Biochemist: How does a small helical protein grip a surface where greasy aromatic rings lie beside charged side chains and exposed backbone? That is the problem posed by this site on a bacterial rhodanese domain-containing protein.

The target sequence is MKSFIDLLDEANAEIKTITVKELELIINQPGVTIIDVQSKDVISKSGMIPNAIHANRGFLEFYADQRENNPFRIKEIDSSKKIIIYCGAGGQGALATKTLQDMGFSDVSNLQGGSEAWIKAGNKLV

The starting minibinder is RTVEERQRENFLELLYRIKDYLKKNEKGSKKYRKAYSIIEKAESNDDPDADELEDVIEEMIIILYF

Predicted structure:
């Protein structure tokens, strides 16, 4: 039986990770989608990274499925884009990144340290 | 546009696409009737926010796939 720690270790060994400094450089570039996978309750209190969209971790696969006839797809979640996923501290984000990678997204990365690291670097949530 | 306005627009677009999907693919089924009644309740809400729209959409996913 695997623990959630084992799953996080496996994800972090396989996924791409981006630092806050790297995100600062690309945040306004065209072709970048930033996804907050936290719950709406958390986001309503904290705000989000600028330009981010919300896709609840529990439903991410439905929102991200690229099939032409997927009625649930959020259009900004596009396999042709650079996708950055984050949560508060990085755990949910790592698992979500692994999930999109397994679905065939070739350019998906987890934000190291999540929105907490974004704030610690002197940035704001909006 | 604010984060709230963007999220509201995204979820509202999804709601309309799900409605069209139900009409084309599930018309006449028990799932369709249950899902459609929830959509009608949501549409009767004057100016729903992004959180309300998200709840409706995620309930639809549950009805259709769980």
């Amino acid at each position: 039986m695997k623990s959630f720690i084992d799953l996080l270790d496996e994800a972090n060994a396989e996924i791409k990770t981006i630092t806050v400094k790297e995100l600062e450089l690309i945040i306004n570039q065209p072709g970048v989608t930033i996804i907050d996978v936290q719950s709406k309750d958390v986001i309503s209190k904290s705000g989000m990274i600028p330009n981010a969209i919300h896709a609840n971790r529990g439903f991410l696969e439905f929102y991200a499925d690229q099939r032409e006839n997927n009625p649930f797809r959020i259009k900004e979640i596009d396999s042709s884009k650079k996708i950055i996923i984050y949560c508060g501290a990085g755990g949910q984000g790592a698992l979500a990144t692994k999930t999109l990678q397994d679905m065939g997204f070739s350019d998906v990365s987890n934000l190291q340290g999540g929105s907490e690291a974004w704030i610690k670097a002197g940035n704001k949530l909006v | 546009r604010t984060v709230e306005e963007r999220q509201r627009e995204n979820f509202l677009e999804l709601l309309y696409r799900i409605k069209d999907y139900l009409k084309k693919n599930e018309k006449g089924s028990k799932k369709y009737r249950k899902a459609y009644s929830i959509i009608e309740k949501a549409e009767s809400n004057d100016d729903p926010d992004a959180d309300e729209l998200e709840d409706v959409i995620e309930e639809m996913i549950i009805i259709l796939y769980f």

Structural biologist: The binder lays its first and third helices across the target's Phe59, Phe62, Tyr63, Pro71 and Phe72, with polar contacts around the edge. All structures and outcomes here are computed predictions, unconfirmed by experiment.

Biochemist: What happens with F11Y, I18A and I57H?

Structural biologist: The modelled interface deteriorates sharply, and the binder cannot be placed reliably. Its Ile18 originally rests on the target's Pro71 and Phe72, while its Phe11 and Ile57 graze Tyr63. Shrinking one hydrophobic side chain and making the others more polar plausibly weakens that patch. The starting design stays.

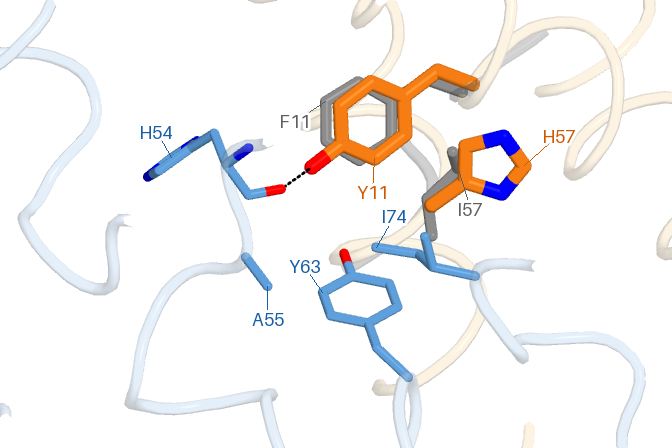
F11Y and I57H near the target's His54 and Tyr63, with old side chains gray, new ones orange and target residues blue. These views use one predicted model apiece and draw its polar contacts as dashes; the discussion ignores those that don't recur across predictions.

Biochemist: And V3F with I61Y?

Structural biologist: This is expected to be a weaker binder, again with an uncertain placement. In the starting binder, Val3 touches the target's Met48 and Val126, and Ile61 nestles among Phe59, Phe62 and Phe72. An aromatic ring may be too bulky at either spot.

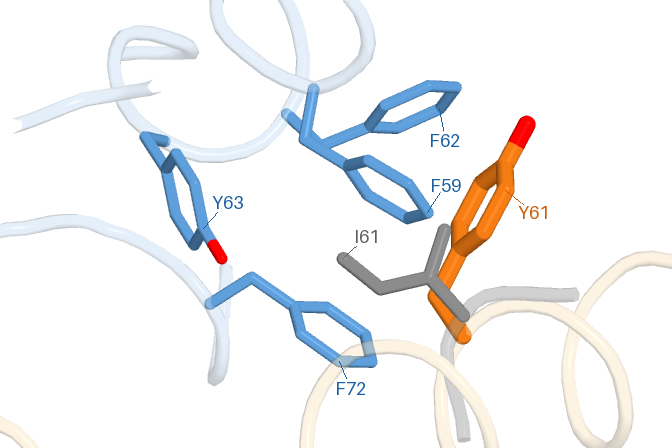
I61Y among the target's Phe59, Phe62, Tyr63 and Phe72.

Biochemist: What about F11L and E58L?

Structural biologist: The modelled interaction is essentially unchanged, so neither is kept. Binder Leu11 still brushes the target's Tyr63. Leu58 keeps the glutamate's contact with target Phe59 but cannot make its hydrogen bonds to Asn56 and Tyr63. The binder's Asp55 also loses its salt bridge to target Lys40. New contacts from the first helix, including a hydrogen bond to the target's Val126 backbone, may compensate.

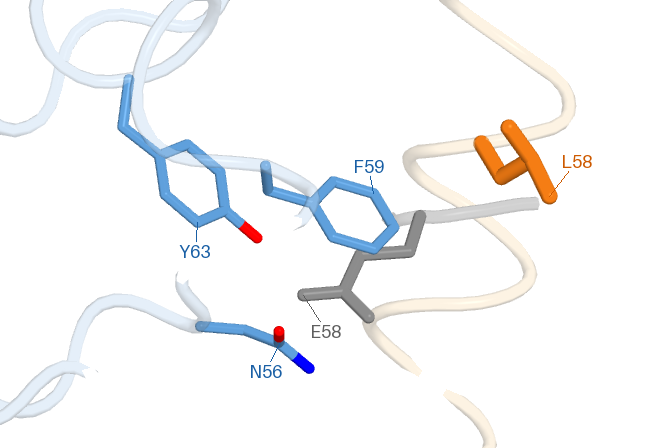
E58L beside the target's Asn56, Phe59 and Tyr63.

Biochemist: Suppose the substitutions are Y21D, D51A and I61T.

Structural biologist: The modelled interface deteriorates, and no dependable arrangement emerges. Binder Tyr21 normally covers the target's Pro71, Asp51 lies against Lys40, and Ile61 meets the phenylalanines. Each replacement is smaller, and aspartate and threonine probably make poor partners for nonpolar rings.

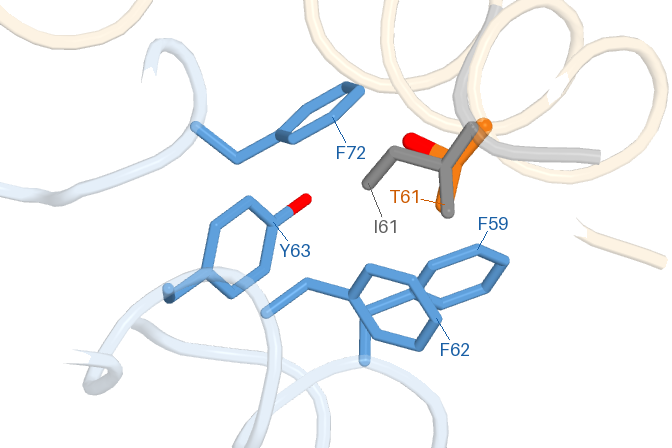
I61T facing the target's Phe59, Phe62, Tyr63 and Phe72.

Biochemist: How do R17N and I57V fare?

Structural biologist: The modelled interface improves, making this the best design so far. The binder gives up Arg17's hydrogen bonds to the backbone of target Pro71 and Arg73, and Asn17 only skims Pro71. However, Val57 sits against the target's Tyr63 more fully than isoleucine does, and binder Leu14 now reaches target Ile74. Smaller side chains may let the helices settle, though neither substitution can be credited alone.

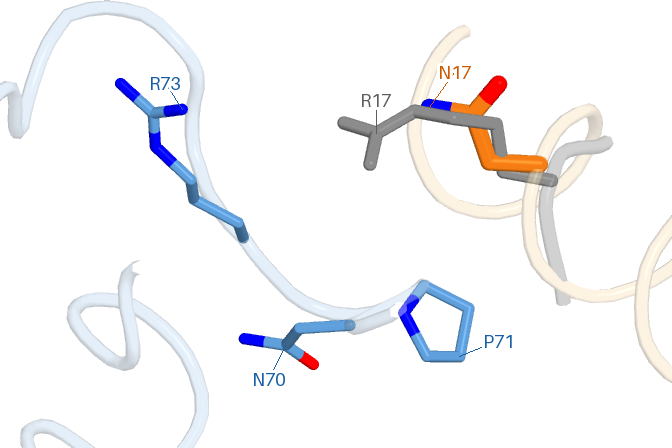
R17N near the target's Asn70, Pro71 and Arg73.

Biochemist: From there, what do E54D, E58D and F66H do?

Structural biologist: The modelled interaction gets much weaker, and the binder shifts. Its Glu54 normally engages the target's Lys40 and His54, whereas Asp54 hydrogen-bonds to Asn56 and Tyr63. Binder Asp58 keeps target Phe59 but loses the bond to Tyr63, and His66 lacks the phenylalanine's contact with Phe62. The shorter acids may be unable to reach their partners from the old position.

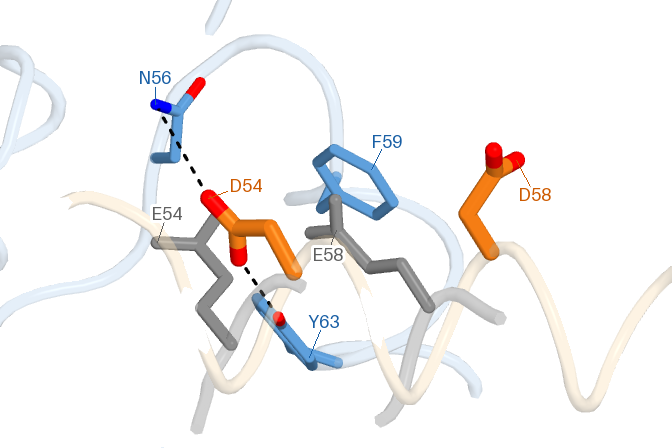
E54D and E58D by the target's Asn56, Phe59 and Tyr63, with the old binder laid onto the new pose.

Biochemist: And E13K, D55R and F66V?

Structural biologist: A far weaker binder is expected, with no trustworthy position on the target. The binder's Glu13 and Asp55 form salt bridges with target Lys75 and Lys40, so reversing their charges probably turns attraction into repulsion. Valine also offers the target's Phe62 less surface than binder Phe66 does.

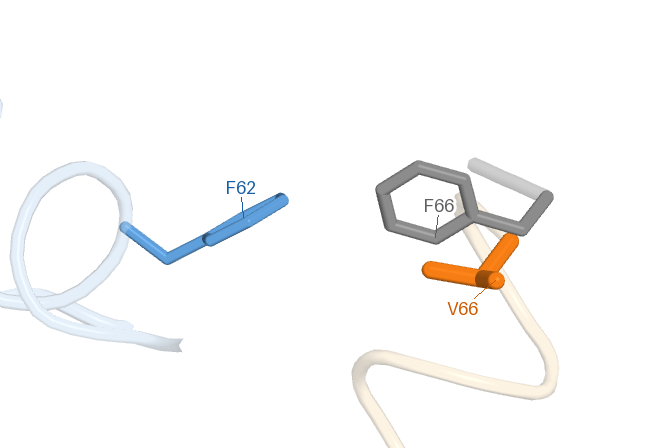
F66V beside the target's Phe62.

Biochemist: What comes of E54D with M60I?

Structural biologist: The modelled interface deteriorates. Binder Asp54, a carbon shorter than glutamate, only grazes the target's Lys40 and His54, without the hydrogen bond. Ile60 loses methionine's faint contact with target Phe72, and the binder's Glu58 lets go of Tyr63. Reach seems to matter at binder position 54, since the charge is the same.

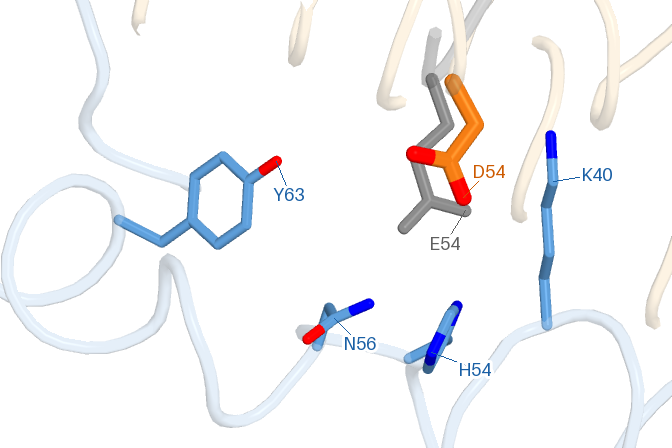
E54D near the target's Lys40, His54, Asn56 and Tyr63.

Biochemist: Take L14M, Y21I and V57F.

Structural biologist: The modelled interaction gets much weaker, and the binding geometry becomes uncertain. In the best design so far, binder Leu14 fits against the target's Tyr63 and its loop from Phe72 to Ile74, Tyr21 covers Pro71, and Val57 meets Tyr63. The replacements are all hydrophobic, so shape is the likelier problem.

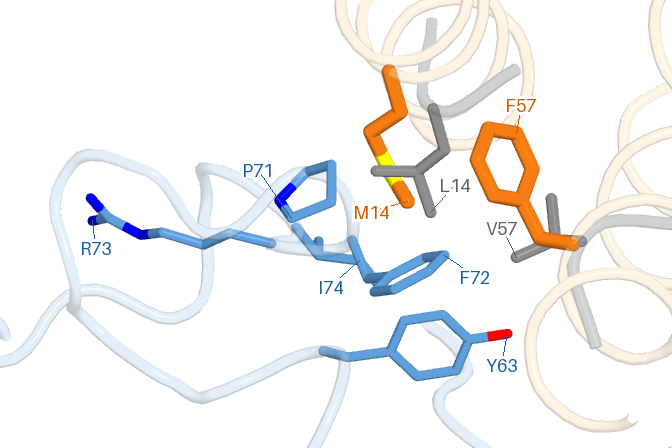
L14M and V57F near the target's Tyr63, Phe72 and Ile74.

Biochemist: What of R6L, E13Q and I61F?

Structural biologist: Here the modelled interface deteriorates badly, leaving no reliable placement. Leucine cannot reproduce binder Arg6's hydrogen bond to the target's Asn51 backbone, and glutamine lacks Glu13's charge for target Lys75. Phenylalanine at binder position 61 may also crowd the target's rings, as tyrosine might.

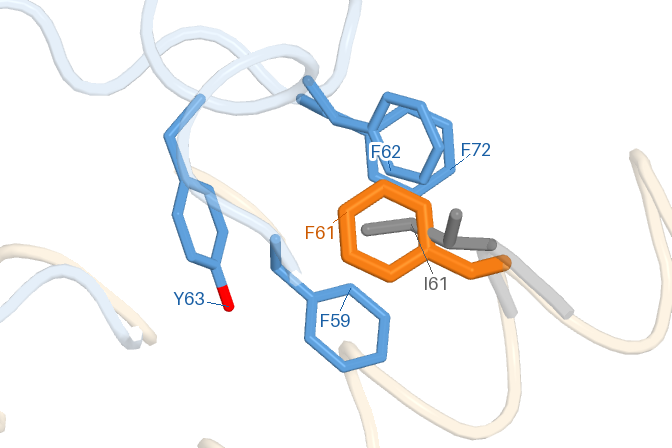
I61F among the target's Phe59, Phe62, Tyr63 and Phe72.

Biochemist: And F11L, E13A and V57I together?

Structural biologist: This design is expected to be a weaker binder. Its Leu11 loses the target's Tyr63, Ile57 only brushes that ring, and Ala13 gives up the salt bridge to Lys75. Binder Arg6 and Asn10 gain polar contacts with target Glu76, apparently too little to compensate.

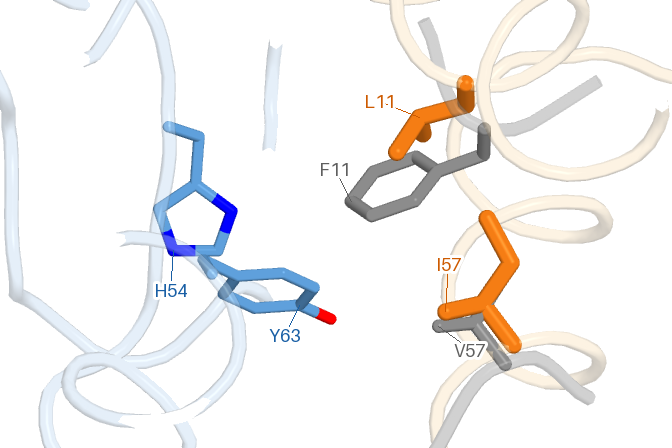
V57I and F11L near the target's His54 and Tyr63.

Biochemist: How about V3I, E13R and D51Q?

Structural biologist: The modelled interaction gets weaker. Binder Ile3 still touches the target's Met48 and Val126, and Gln51 still lies against Lys40. Arg13 exchanges a salt bridge with target Lys75 for one with Glu76. The contacts explain little, although less negative charge beside those lysines could be the cost.

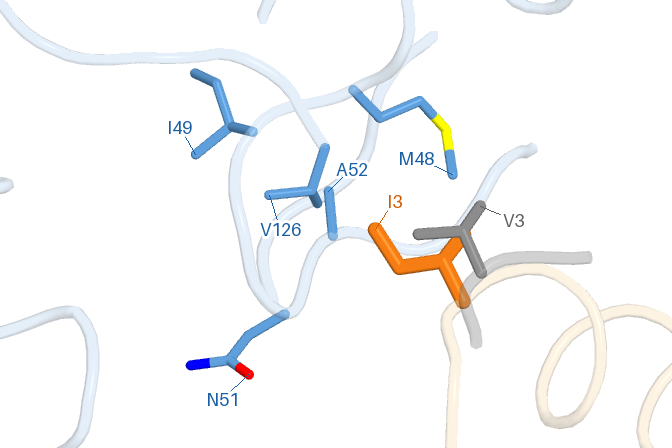
V3I near the target's Met48, Ala52 and Val126.

Biochemist: What follows from E58V, I61K and I62L?

Structural biologist: The modelled interface deteriorates severely, and the binder finds no convincing position. Its Glu58, Ile61 and Ile62 all normally contact the target's Phe59. Valine removes a hydrogen bond to target Tyr63, and leucine alters the shape at position 62. My main suspect is lysine, which would bring a charge into the aromatic cluster.

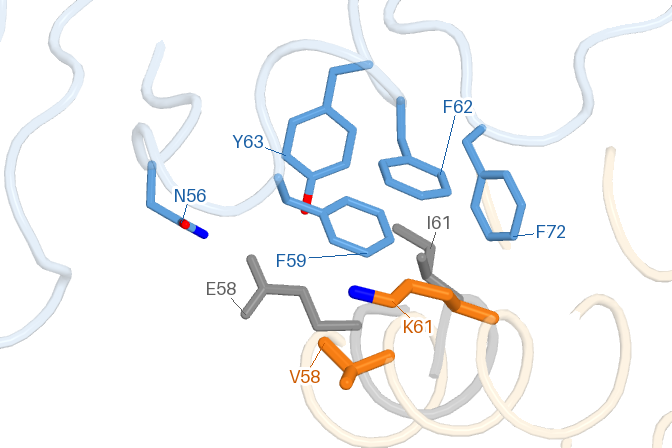
I61K and E58V near the target's Phe59, Phe62, Tyr63 and Phe72.

Biochemist: Consider V3M, Y21W and I38L.

Structural biologist: A stronger binder is expected, and this becomes the best design so far. Its longer Met3 adds the target's Ala52 to Met48 and Val126, while Trp21 offers Pro71 a broader ring. Leu38, on the middle helix, makes no lasting target contact, just like the isoleucine. Binder Arg6 and Asn10 also engage target Glu76, though Val57 leaves Tyr63. Extra nonpolar coverage may explain the gain, but the contributions cannot be separated.

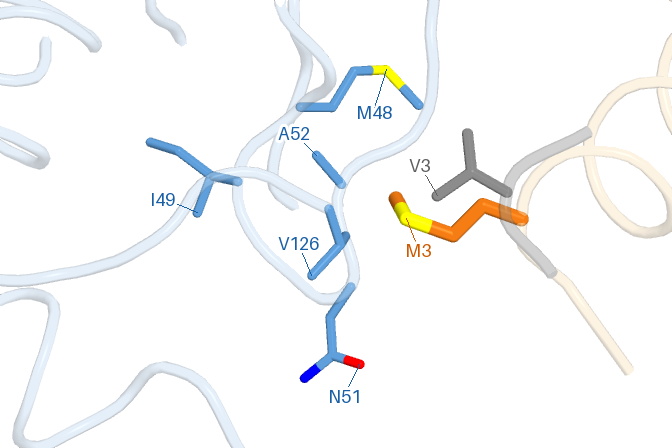
V3M near the target's Met48, Ala52 and Val126.

Biochemist: What do L14M and E58T do to that design?

Structural biologist: The modelled interaction gets far weaker. Binder Met14 keeps most of leucine's neighbours but loses the target's Arg73, and Thr58 keeps Phe59 without the hydrogen bond to Tyr63. Binder Arg6 loses its salt bridge to target Glu76, and Arg1 comes near the like-charged Lys75. These changes may add up, since an earlier design with Leu58 tolerates losing the same hydrogen bond.

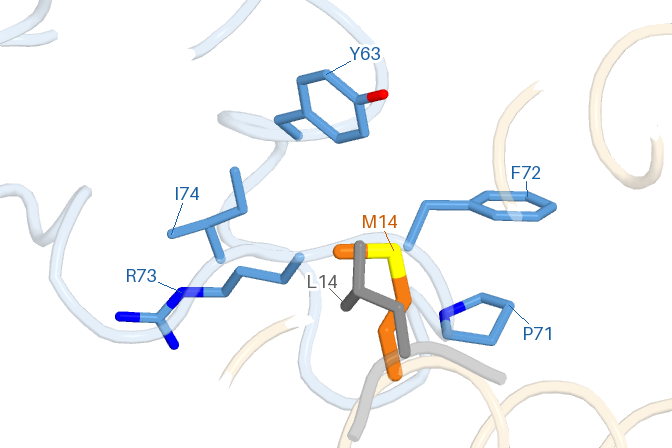
L14M beside the target's Tyr63, Phe72, Arg73 and Ile74.

Biochemist: And Q7E, N10R and Y65M?

Structural biologist: The modelled interface improves, so this is now the best design so far. Binder Arg10 stretches along the target's Ile53 and Ile74 and forms a salt bridge with Glu76, where asparagine offers just a hydrogen bond. Glu7 keeps the bond to the target's His54 backbone and now leans on Met48. Met65 preserves tyrosine's contacts with target Phe62 and Phe72, while Met3 retains only Met48. Arginine's nonpolar stem and charged tip look well matched here, though its effect is not isolated.

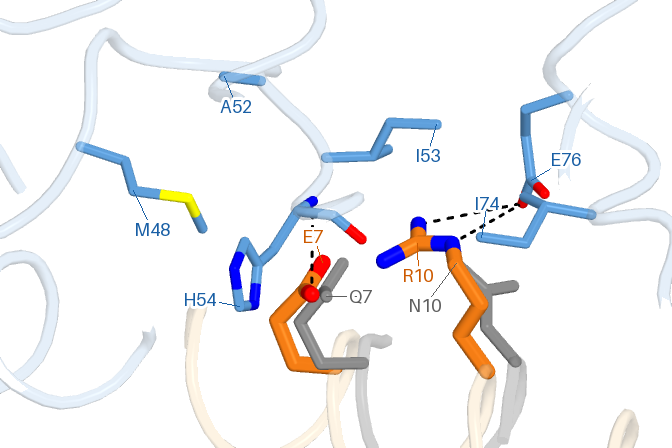
Q7E and N10R near the target's Met48, Ile53, His54, Ile74 and Glu76.

Biochemist: What happens with E13S, L14Q and L64M?

Structural biologist: This is expected to be a much weaker binder. Its Ser13 loses the target's Lys75. Gln14 hydrogen-bonds to the target's Phe72 backbone but gives up leucine's nonpolar contact with that residue, which Met64 still touches. Binder Glu58 also parts from target Tyr63. The new bond probably cannot repay a lost salt bridge and a polar group in a greasy patch.

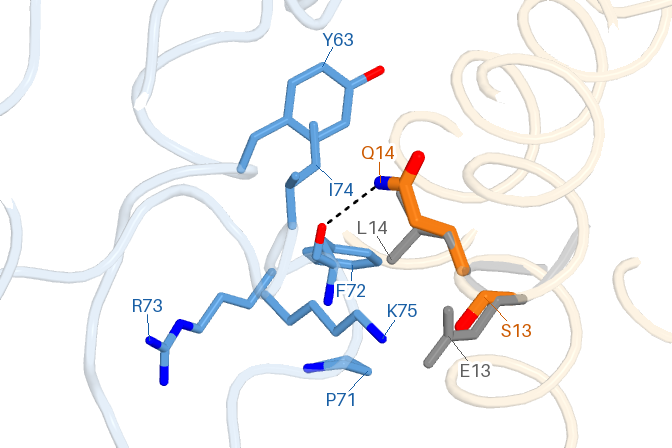
L14Q and E13S near the target's Tyr63, Phe72, Ile74 and Lys75.

Biochemist: How do I18F, W21I and E54G turn out?

Structural biologist: The modelled interface deteriorates greatly. Binder Phe18 still meets the target's Pro71 and Phe72, and Ile21 still meets Pro71. The clearer loss is at Gly54, which has no side chain to hydrogen-bond with target His54 and Asn56 and may loosen the helix. Binder Glu58 again loses the target's Tyr63.

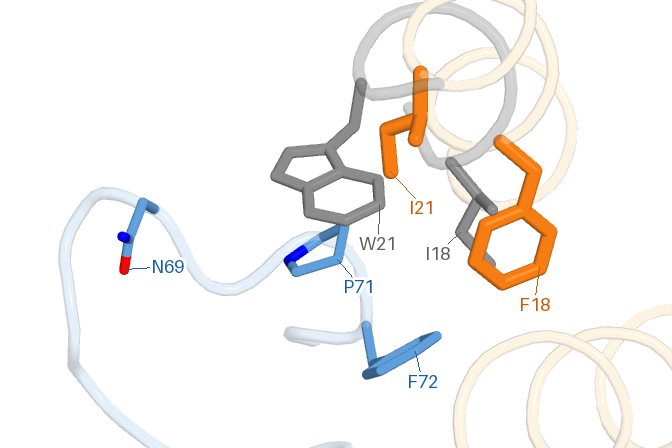
I18F and W21I near the target's Asn69, Pro71 and Phe72.

Biochemist: And E7Q, L14P and D55Y?

Structural biologist: The modelled interaction gets much weaker. Binder Pro14 only skims the target loop, loses Tyr63 and probably distorts its own helix. Tyr55 gives up the salt bridge to target Lys40, and Gln7 moves its backbone hydrogen bond from His54 to Ala52. Binder Glu58 loses its bonds to target Asn56 and Tyr63 as well.

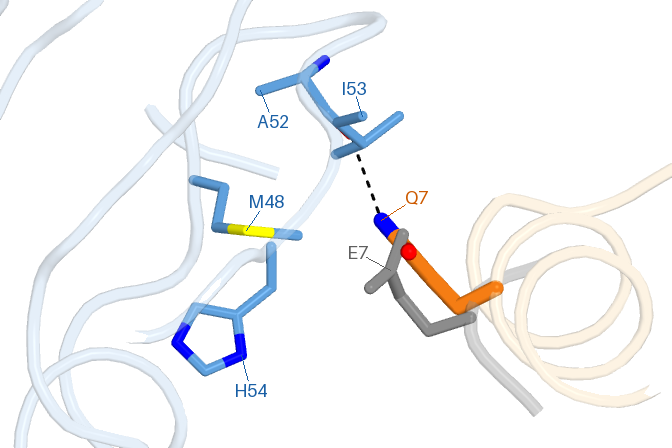
E7Q near the target's Met48, Ala52, Ile53 and His54.

Biochemist: Which design is best overall?

Structural biologist: The one carrying V3M, Q7E, N10R, R17N, Y21W, I38L, I57V and Y65M. Its interface is confidently predicted, and it is expected to be a far stronger binder than the starting design.

Its sequence is RTMEERERERFLELLYNIKDWLKKNEKGSKKYRKAYSLIEKAESNDDPDADELEDVVEEMIIILMF

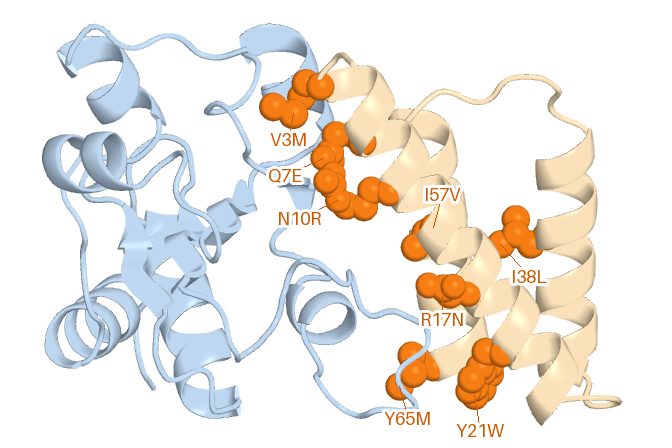
The final complex, with the target pale blue, the binder pale orange and side chains that differ from the start as orange spheres.

Biochemist: So what does this target want from a binder?

Structural biologist: The predictions favor a nonpolar centre, with binder Leu14, Ile18, Ile61, Ile62, Leu64 and Met65 covering the target's aromatic rings and Trp21 over its Pro71. At the edge, they favor binder Met3 at target Met48, Glu7 at the His54 backbone and Arg10 reaching Glu76. Acids suit the target's lysines, with binder Glu13 facing Lys75 and Asp51 and Asp55 facing Lys40. Glutamate's reach suits binder positions 54 and 58, near target Asn56, although leucine is tolerated at 58 in one design.

Most evidence comes from combined substitutions, but the predictions argue against aromatic or polar replacements for binder Ile61, replacing Leu14, shortening the glutamates, and removing or reversing the charges that face the target's lysines.